# Mutations in a nanobody against a DUF1150 domain-containing protein

The target is a DUF1150 domain-containing protein from Pseudomonadota.

Target sequence: MLNDENTPRFDAEPIVYIRHLGADEVQDLVPANALEGIGRPEDLFIVSSADGQQLAIVEGRDAAFAAARLHDLTPVSVH

Starting nanobody, numbered sequentially along the chain: QVQLQESGGGLEQAGDSLRLSCAASGLTSSDYTMGWFRQAPGKEREFVAYIYWSDGTTYYTNSVKGRFTISRDNAKNTVYLQMNSLKPEDTAVYYCARGPSALGPGPRIVWLYWGQGTQVTVSS

Predicted structure:
Amino acid sequence: MLNDENTPRFDAEPIVYIRHLGADEVQDLVPANALEGIGRPEDLFIVSSADGQQLAIVEGRDAAFAAARLHDLTPVSVH
Amino acid sequence: QVQLQESGGGLEQAGDSLRLSCAASGLTSSDYTMGWFRQAPGKEREFVAYIYWSDGTTYYTNSVKGRFTISRDNAKNTVYLQMNSLKPEDTAVYYCARGPSALGPGPRIVWLYWGQGTQVTVSS
């Protein structure tokens, strides 16, 4: 009989939070030379872990959700 | 402040090899991704290769797979791109960039720290 302590604890996908970045936040978080490659800087979203760690910034809401799901994360919109 | 400086670009002939270097300063963590992107005239900047700094795992775009190798020197905080069997299609400005610890590159993932770029020109 398998020991229940060896059963996987949480294989559920970790939750990440996806939030739109306002213009002041973009100015604070995105260096000017990074903006050169961004088509729509008003359309940036930050992906954060449940404990508040900033994981990535993504151009476009749908792209941010897709990026999270490709890495087996569960994205949730927040404001 | 994170600063990235590329070097090693130049004019080469098809079939030649070239090694690019990217020296990083201001790094305070070992949990990040380093990568190379390139931009040819009139085209969008494209991903070339990246490496996870923590475990050294590498990824390559298909057009360079088997020809280019990304590597790192932790002691020097330097990432390299060894480019073998160069083709005229490899002509571009090559940028070093520092990316997130997760999510790697994607078509819309914003990498926050970029170097100034180094020109690589490959003639036939």
């Amino acid at each position: 009989m398998l020991n229940d302590e060896n059963t996987p604890r949480f294989d559920a996908e970790p939750i990440v939070y996806i939030r739109h970045l306002g213009a002041d936040e973009v100015q604070d978080l995105v260096p000017a030379n990074a903006l050169e490659g961004i088509g729509r800087p008003e359309d940036l979203f930050i992906v954060s872990s449940a404990d508040g760690q900033q994981l990535a910034i993504v151009e476009g809401r749908d792209a941010a959700f897709a990026a999270a799901r490709l890495h087996d994360l569960t994205p949730v919109s927040v404001h | 402040q994170v600063q990235l400086q590329e070097s090693g670009g130049g004019l080469e002939q098809a079939g030649d090899s070239l090694r690019l270097s990217c020296a990083a300063s201001g790094l305070t963590s070992s949990d990040y991704t380093m990568g190379w992107f390139r931009q040819a005239p009139g085209k969008e900047r494209e991903f070339v290769a990246y490496i996870y700094w923590s475990d050294g795992t590498t990824y390559y775009t298909n057009s360079v797979k088997g020809r280019f190798t990304i590597s790192r020197d932790n002691a020097k905080n330097t990432v390299y791109l060894q480019m073998n069997s160069l083709k005229p299609e490899d002509t571009a400005v090559y940028y070093c960039a520092r990316g997130p610890s997760a999510l790697g590159p994607g078509p819309r993932i914003v990498w926050l720290y970029w170097g100034q770029g180094t020109q690589v020109t490959v003639s036939s």

All structures and outcomes here are computed predictions, and none has been tested experimentally.

## L103Y

The starting design is the first baseline. Its L103, in CDR3, sits against target V47, A56, A67 and H71, and its backbone hydrogen-bonds to H71. With tyrosine here, predicted binding is weaker. The mutant has no reliable pose, but a hydroxyl may be poorly suited to this largely nonpolar patch.

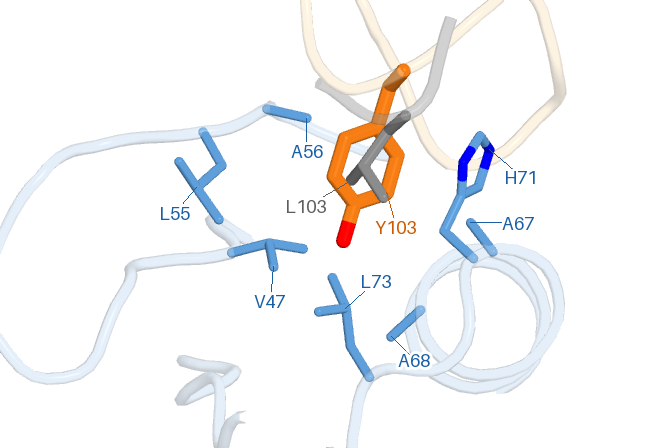
L103Y overlaid on the baseline pose, with the old side chain gray, the new one orange and target residues, including V47, A56, A67 and H71, blue. Dashes in these pictures mark polar contacts in a single prediction; only those that persist from model to model count as bonds in the text.

## G104Y/Y113F

In CDR3, G104 grazes target H71, while Y113 has no consistent partner. The mutant ranks worse and cannot be placed with confidence. Losing glycine's flexibility could disturb the loop, though neither mutation is tested alone.

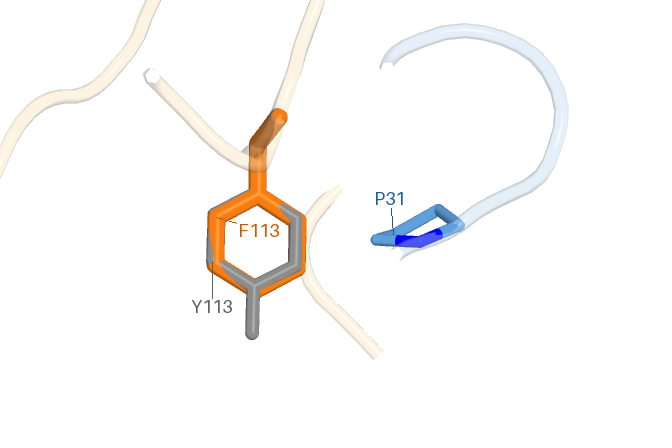
Y113F overlaid on the baseline pose, beside target P31.

## V110L/L112I

Both positions lie in CDR3. V110 touches target I38 and I57 and pairs backbones with I57, while binder L112 rests on target V30 and I57. Predicted binding is reduced, and no dependable pose emerges. Both replacements remain hydrophobic, so side-chain shape may matter at one or both sites.

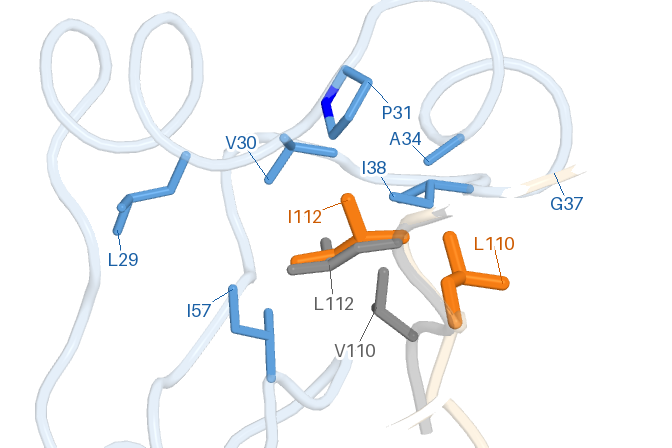
V110L/L112I overlaid on the baseline pose, near target V30, I38 and I57.

## P100V/L112Q

P100 in CDR3 lies against target A56, and binder L112 against target V30 and I57. This mutant is expected to be a weaker binder. Its placement is uncertain; possible causes are the loss of proline's rigidity and a polar amide facing nonpolar neighbors.

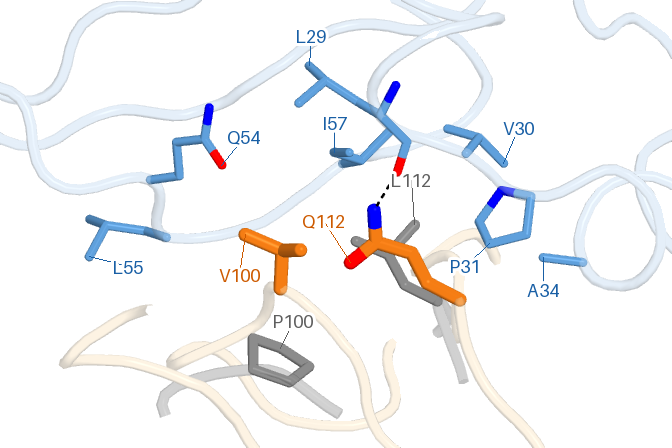
P100V/L112Q near target V30, L55 and I57.

## S101R

S101, in CDR3, makes no lasting contact with the target. Arginine is predicted to be helpful, and S101R joins the baseline. R101 forms a backbone-to-backbone hydrogen bond with target L55. That bond needs no charged group, so the benefit may come from how the loop settles.

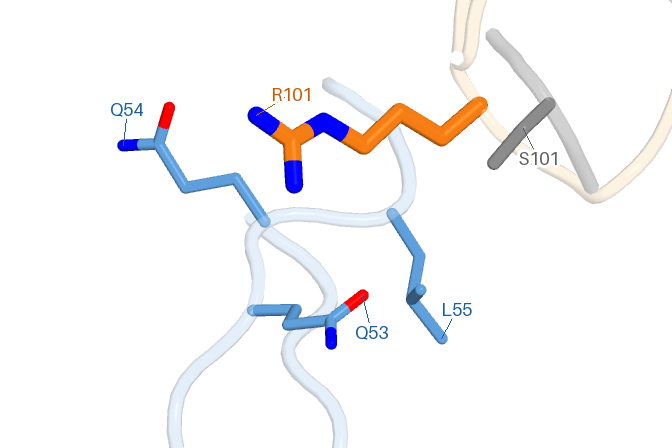
S101R beside target Q53, Q54 and L55.

## A102I/L103F

In CDR3, A102 pairs backbones with target L55, and binder L103 touches target V47, A56, A67 and H71. Predicted binding is stronger, and both mutations are carried forward.

I102 keeps the backbone bond and adds packing against target L55. F103 retains leucine's partners and also reaches target V58 and A68. The larger side chains probably cover the nonpolar surface more fully, although their contributions cannot be separated.

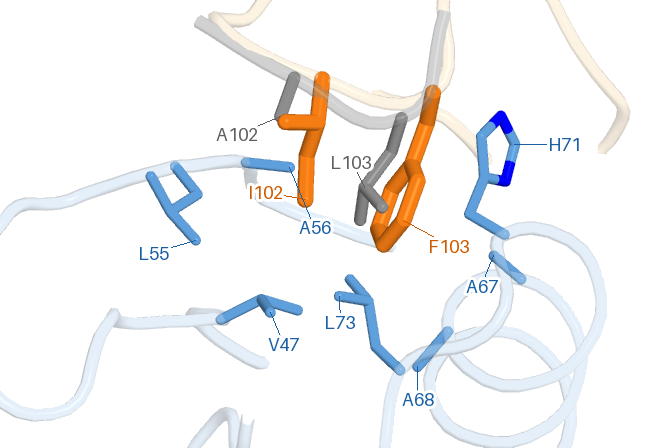
A102I/L103F among target V47, L55, A56, A67, A68 and H71.

## F103A/L112I

Binder F103 covers target V47, A56, V58, A67, A68 and H71, while binder L112 meets target V30, P31 and I57. The mutant ranks far worse.

A103 makes only a backbone hydrogen bond to target H71, and I112 retains only target P31. Binder I102 gains contact with H71, apparently too little to offset the hydrophobic packing lost at both sites.

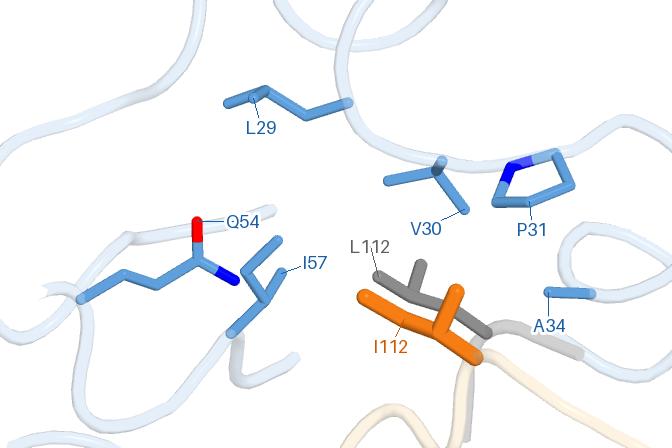
L112I near target V30, P31 and I57.

## Y113I

In the current baseline, binder Y113 leans on target P31. Isoleucine makes predicted binding much weaker.

I113 has no stable target contact. Binder L112 also loses P31, and binder I102 loses its backbone bond to target L55. Aromatic rings pack well against proline, and this one may help position the rest of CDR3.

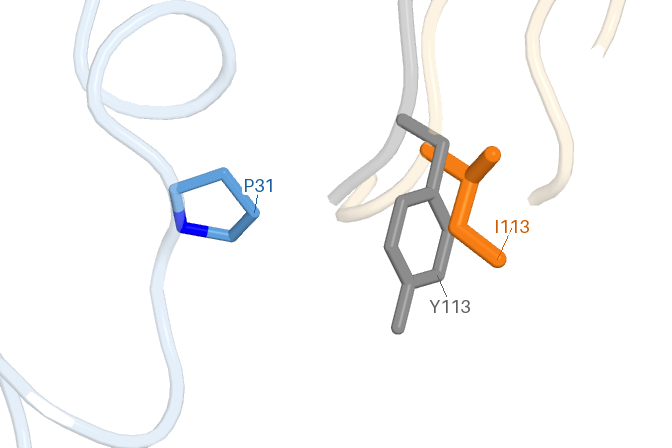
Y113I beside target P31.

## R101N/V110Y

Binder R101 now hydrogen-bonds to the backbone of target Q54, and both touches and pairs backbones with target L55. Binder V110 sits against target I38 and I57. Predicted binding is greatly reduced, with no trustworthy pose. Tyrosine may be too bulky here, or asparagine too short to replace arginine.

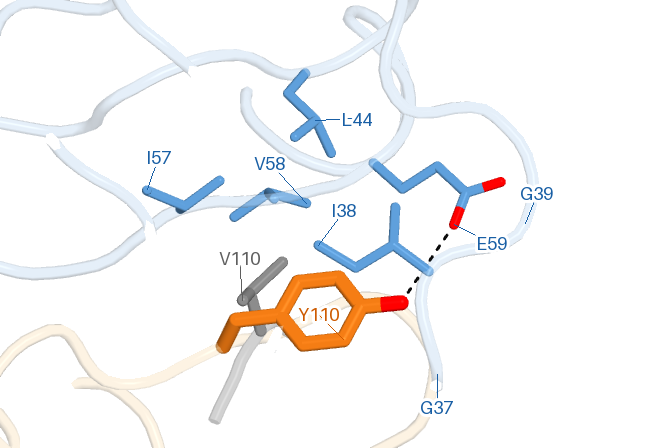
V110Y near target I38, L44 and I57.

## R101Q/R108I

Binder R101 engages target Q54 and L55. R108, also in CDR3, lies along target E59 and A63 and pairs backbones with E59. Together the mutations are predicted to be very harmful. The complex is too uncertain for its contacts to explain why.

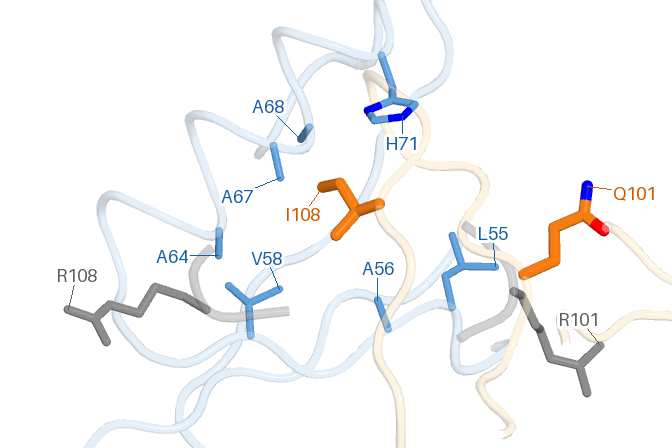
R101Q/R108I overlaid on the baseline pose, with target L55, V58, A67 and H71.

## R101H/R108L

The same arginines are replaced, R101 beside target Q54 and L55 and R108 beside target E59 and A63. A much weaker binder is expected, and the pose is unresolved. Every mutant that removes R101 fares badly, which hints that it matters, but each carries another mutation too.

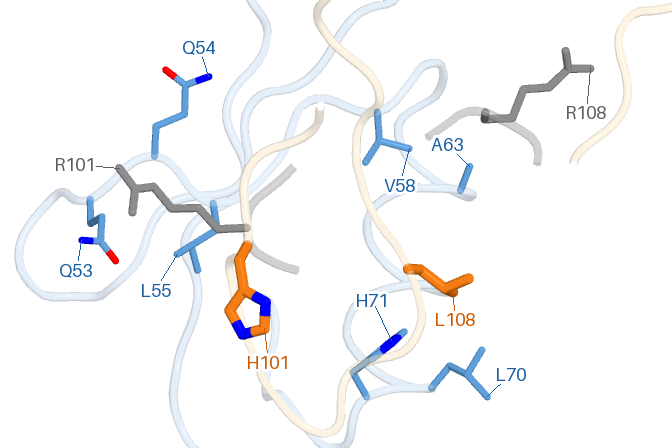
R101H/R108L overlaid on the baseline pose, with target Q54, L55, V58 and A63.

## V110E

Binder V110 nestles against target I38 and I57, with a backbone bond to I57. Glutamate ranks far worse. No reliable pose is found, but burying a charge against these isoleucines is likely to be costly.

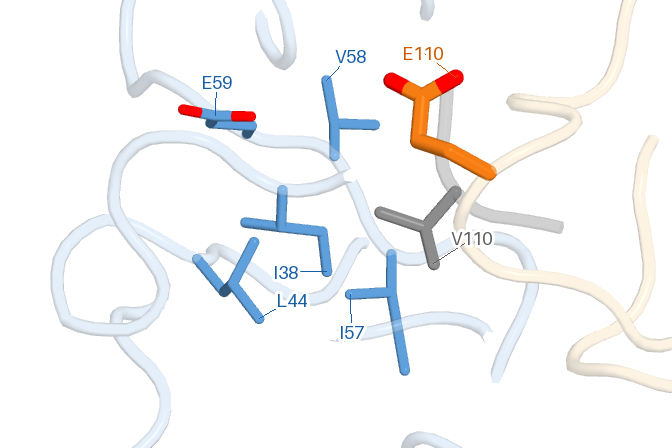
V110E near target I38, L44, I57 and E59.

## R108G/I109V

Binder R108 contacts target E59 and A63, and its CDR3 neighbor I109 touches target V58. Predicted binding is improved, making this mutant the baseline.

G108 keeps the backbone bond to target E59, while V109 only brushes target I57 and V58. Binder F103 gains target L73, and binder I102 loses its backbone bond to target L55. Smaller residues may let the loop seat differently, but the contacts do not clearly explain the gain.

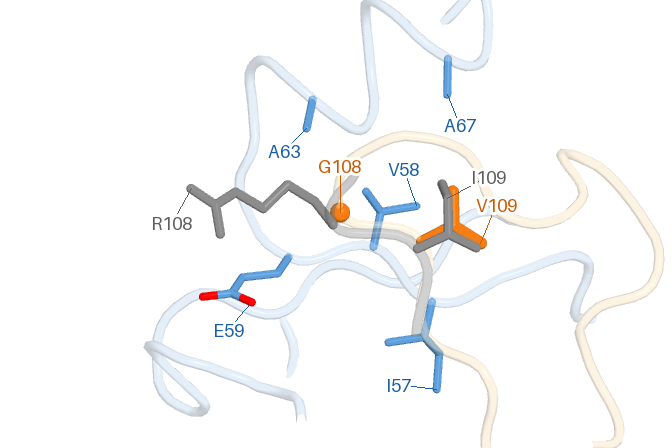
R108G/I109V beside target I57, V58, E59 and A63.

## G108R/V110I

Binder G108 pairs backbones with target E59, and binder V110 now touches target I38, I57 and V58. Predicted binding is essentially unchanged, so the baseline stays.

R108 packs against target E59 and A63 and forms a salt bridge with E59. I110 additionally reaches target L44, while binder R101 loses the contact it has with target Q53 in the baseline. Isoleucine may be tolerated because it is beta-branched like valine, which suits backbone pairing with a strand.

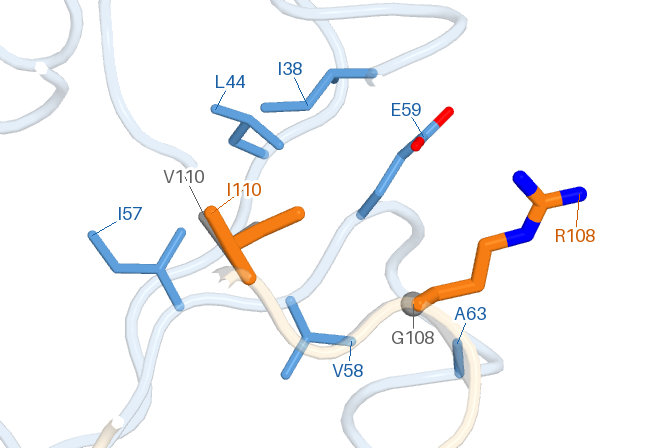
G108R/V110I near target I38, L44, I57, E59 and A63.

## F103L/Y113L

Binder F103 fills the patch of target V47, A56, V58, A67, A68, H71 and L73, and binder Y113 rests on target P31. With leucine at both positions, predicted binding is far weaker.

L103 keeps only target A56, A67 and H71, and L113 makes no persistent contact. Both rings seem to provide reach that leucine lacks, though the loss cannot be divided between them.

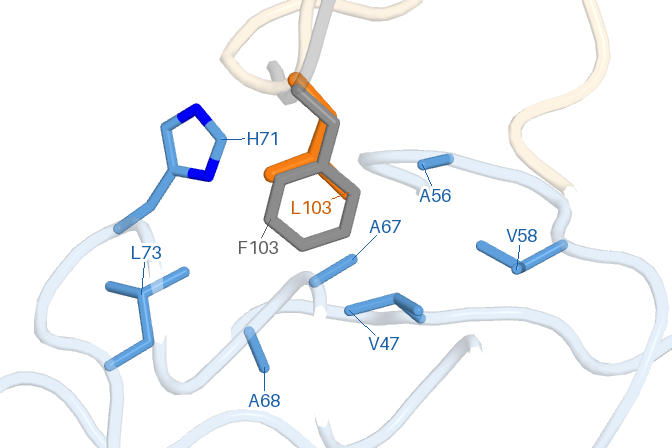
F103L among target V47, A56, V58, A67, A68, H71 and L73.

## G108R

Binder G108 meets target E59 only through its backbone. Restoring arginine is predicted to be harmless, ranking about level with the baseline, which keeps glycine.

R108 retains the backbone bond and adds packing against target E59 and A63. Binder I102 regains its bond to target L55, while binder R101 loses target Q53. Since glycine and arginine appear interchangeable here, I109V is the likelier source of the gain from R108G/I109V.

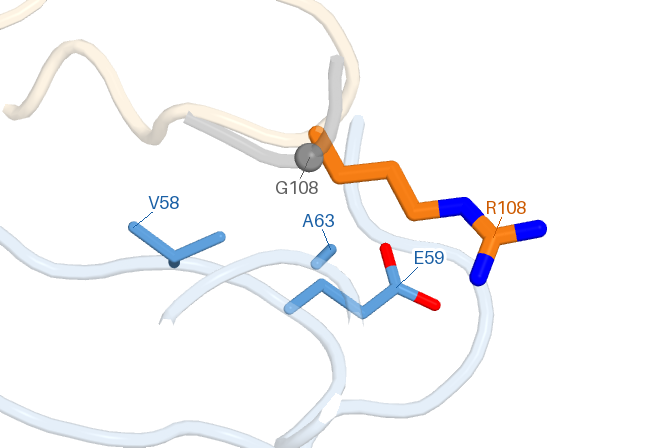
G108R beside target V58, E59 and A63.

## S101R/A102I/L103F/R108G/I109V

The best design combines these mutations, all in CDR3. It ranks far better than the start, and its interface is predicted with confidence.

Final sequence: QVQLQESGGGLEQAGDSLRLSCAASGLTSSDYTMGWFRQAPGKEREFVAYIYWSDGTTYYTNSVKGRFTISRDNAKNTVYLQMNSLKPEDTAVYYCARGPRIFGPGPGVVWLYWGQGTQVTVSS

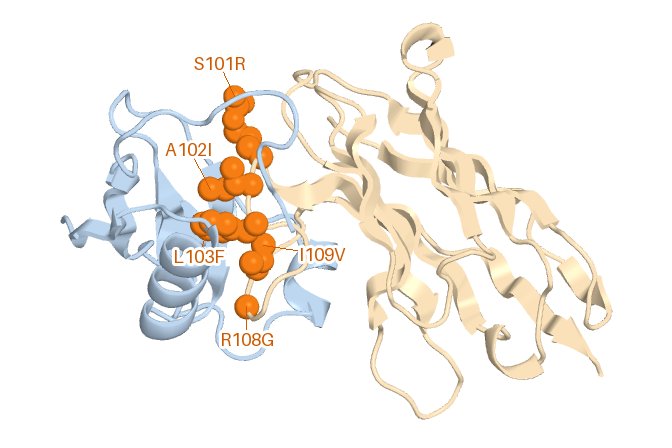
The whole final complex, with the target pale blue, the binder pale orange and side chains that differ from the start as orange spheres.

## What this target wants from a binder

The predictions favor a CDR3 that pairs its backbone with the target's strands: binder 101 with target L55, 108 with E59, and 110 with I57. Hydrophobic packing surrounds these bonds. Phenylalanine is favored at binder 103, spanning target strand residues V47, A56 and V58 and helix residues A67, A68 and H71. Position 110 suits valine or isoleucine, and 113 suits tyrosine against target P31.

Arginine is favored at binder 101, while 108 accepts glycine or arginine. The best design also has P100, I102, V109 and L112, whose individual roles are less certain, and framework W114 against target N33 and A34.

The predictions argue against tyrosine at 103, a negative charge at 110 and an aliphatic replacement for Y113. Paired mutations also suggest avoiding smaller residues at 103, leucine or tyrosine at 110, and replacement of R101 or L112. Extra contacts, even a salt bridge to target E59, do not necessarily improve predicted binding.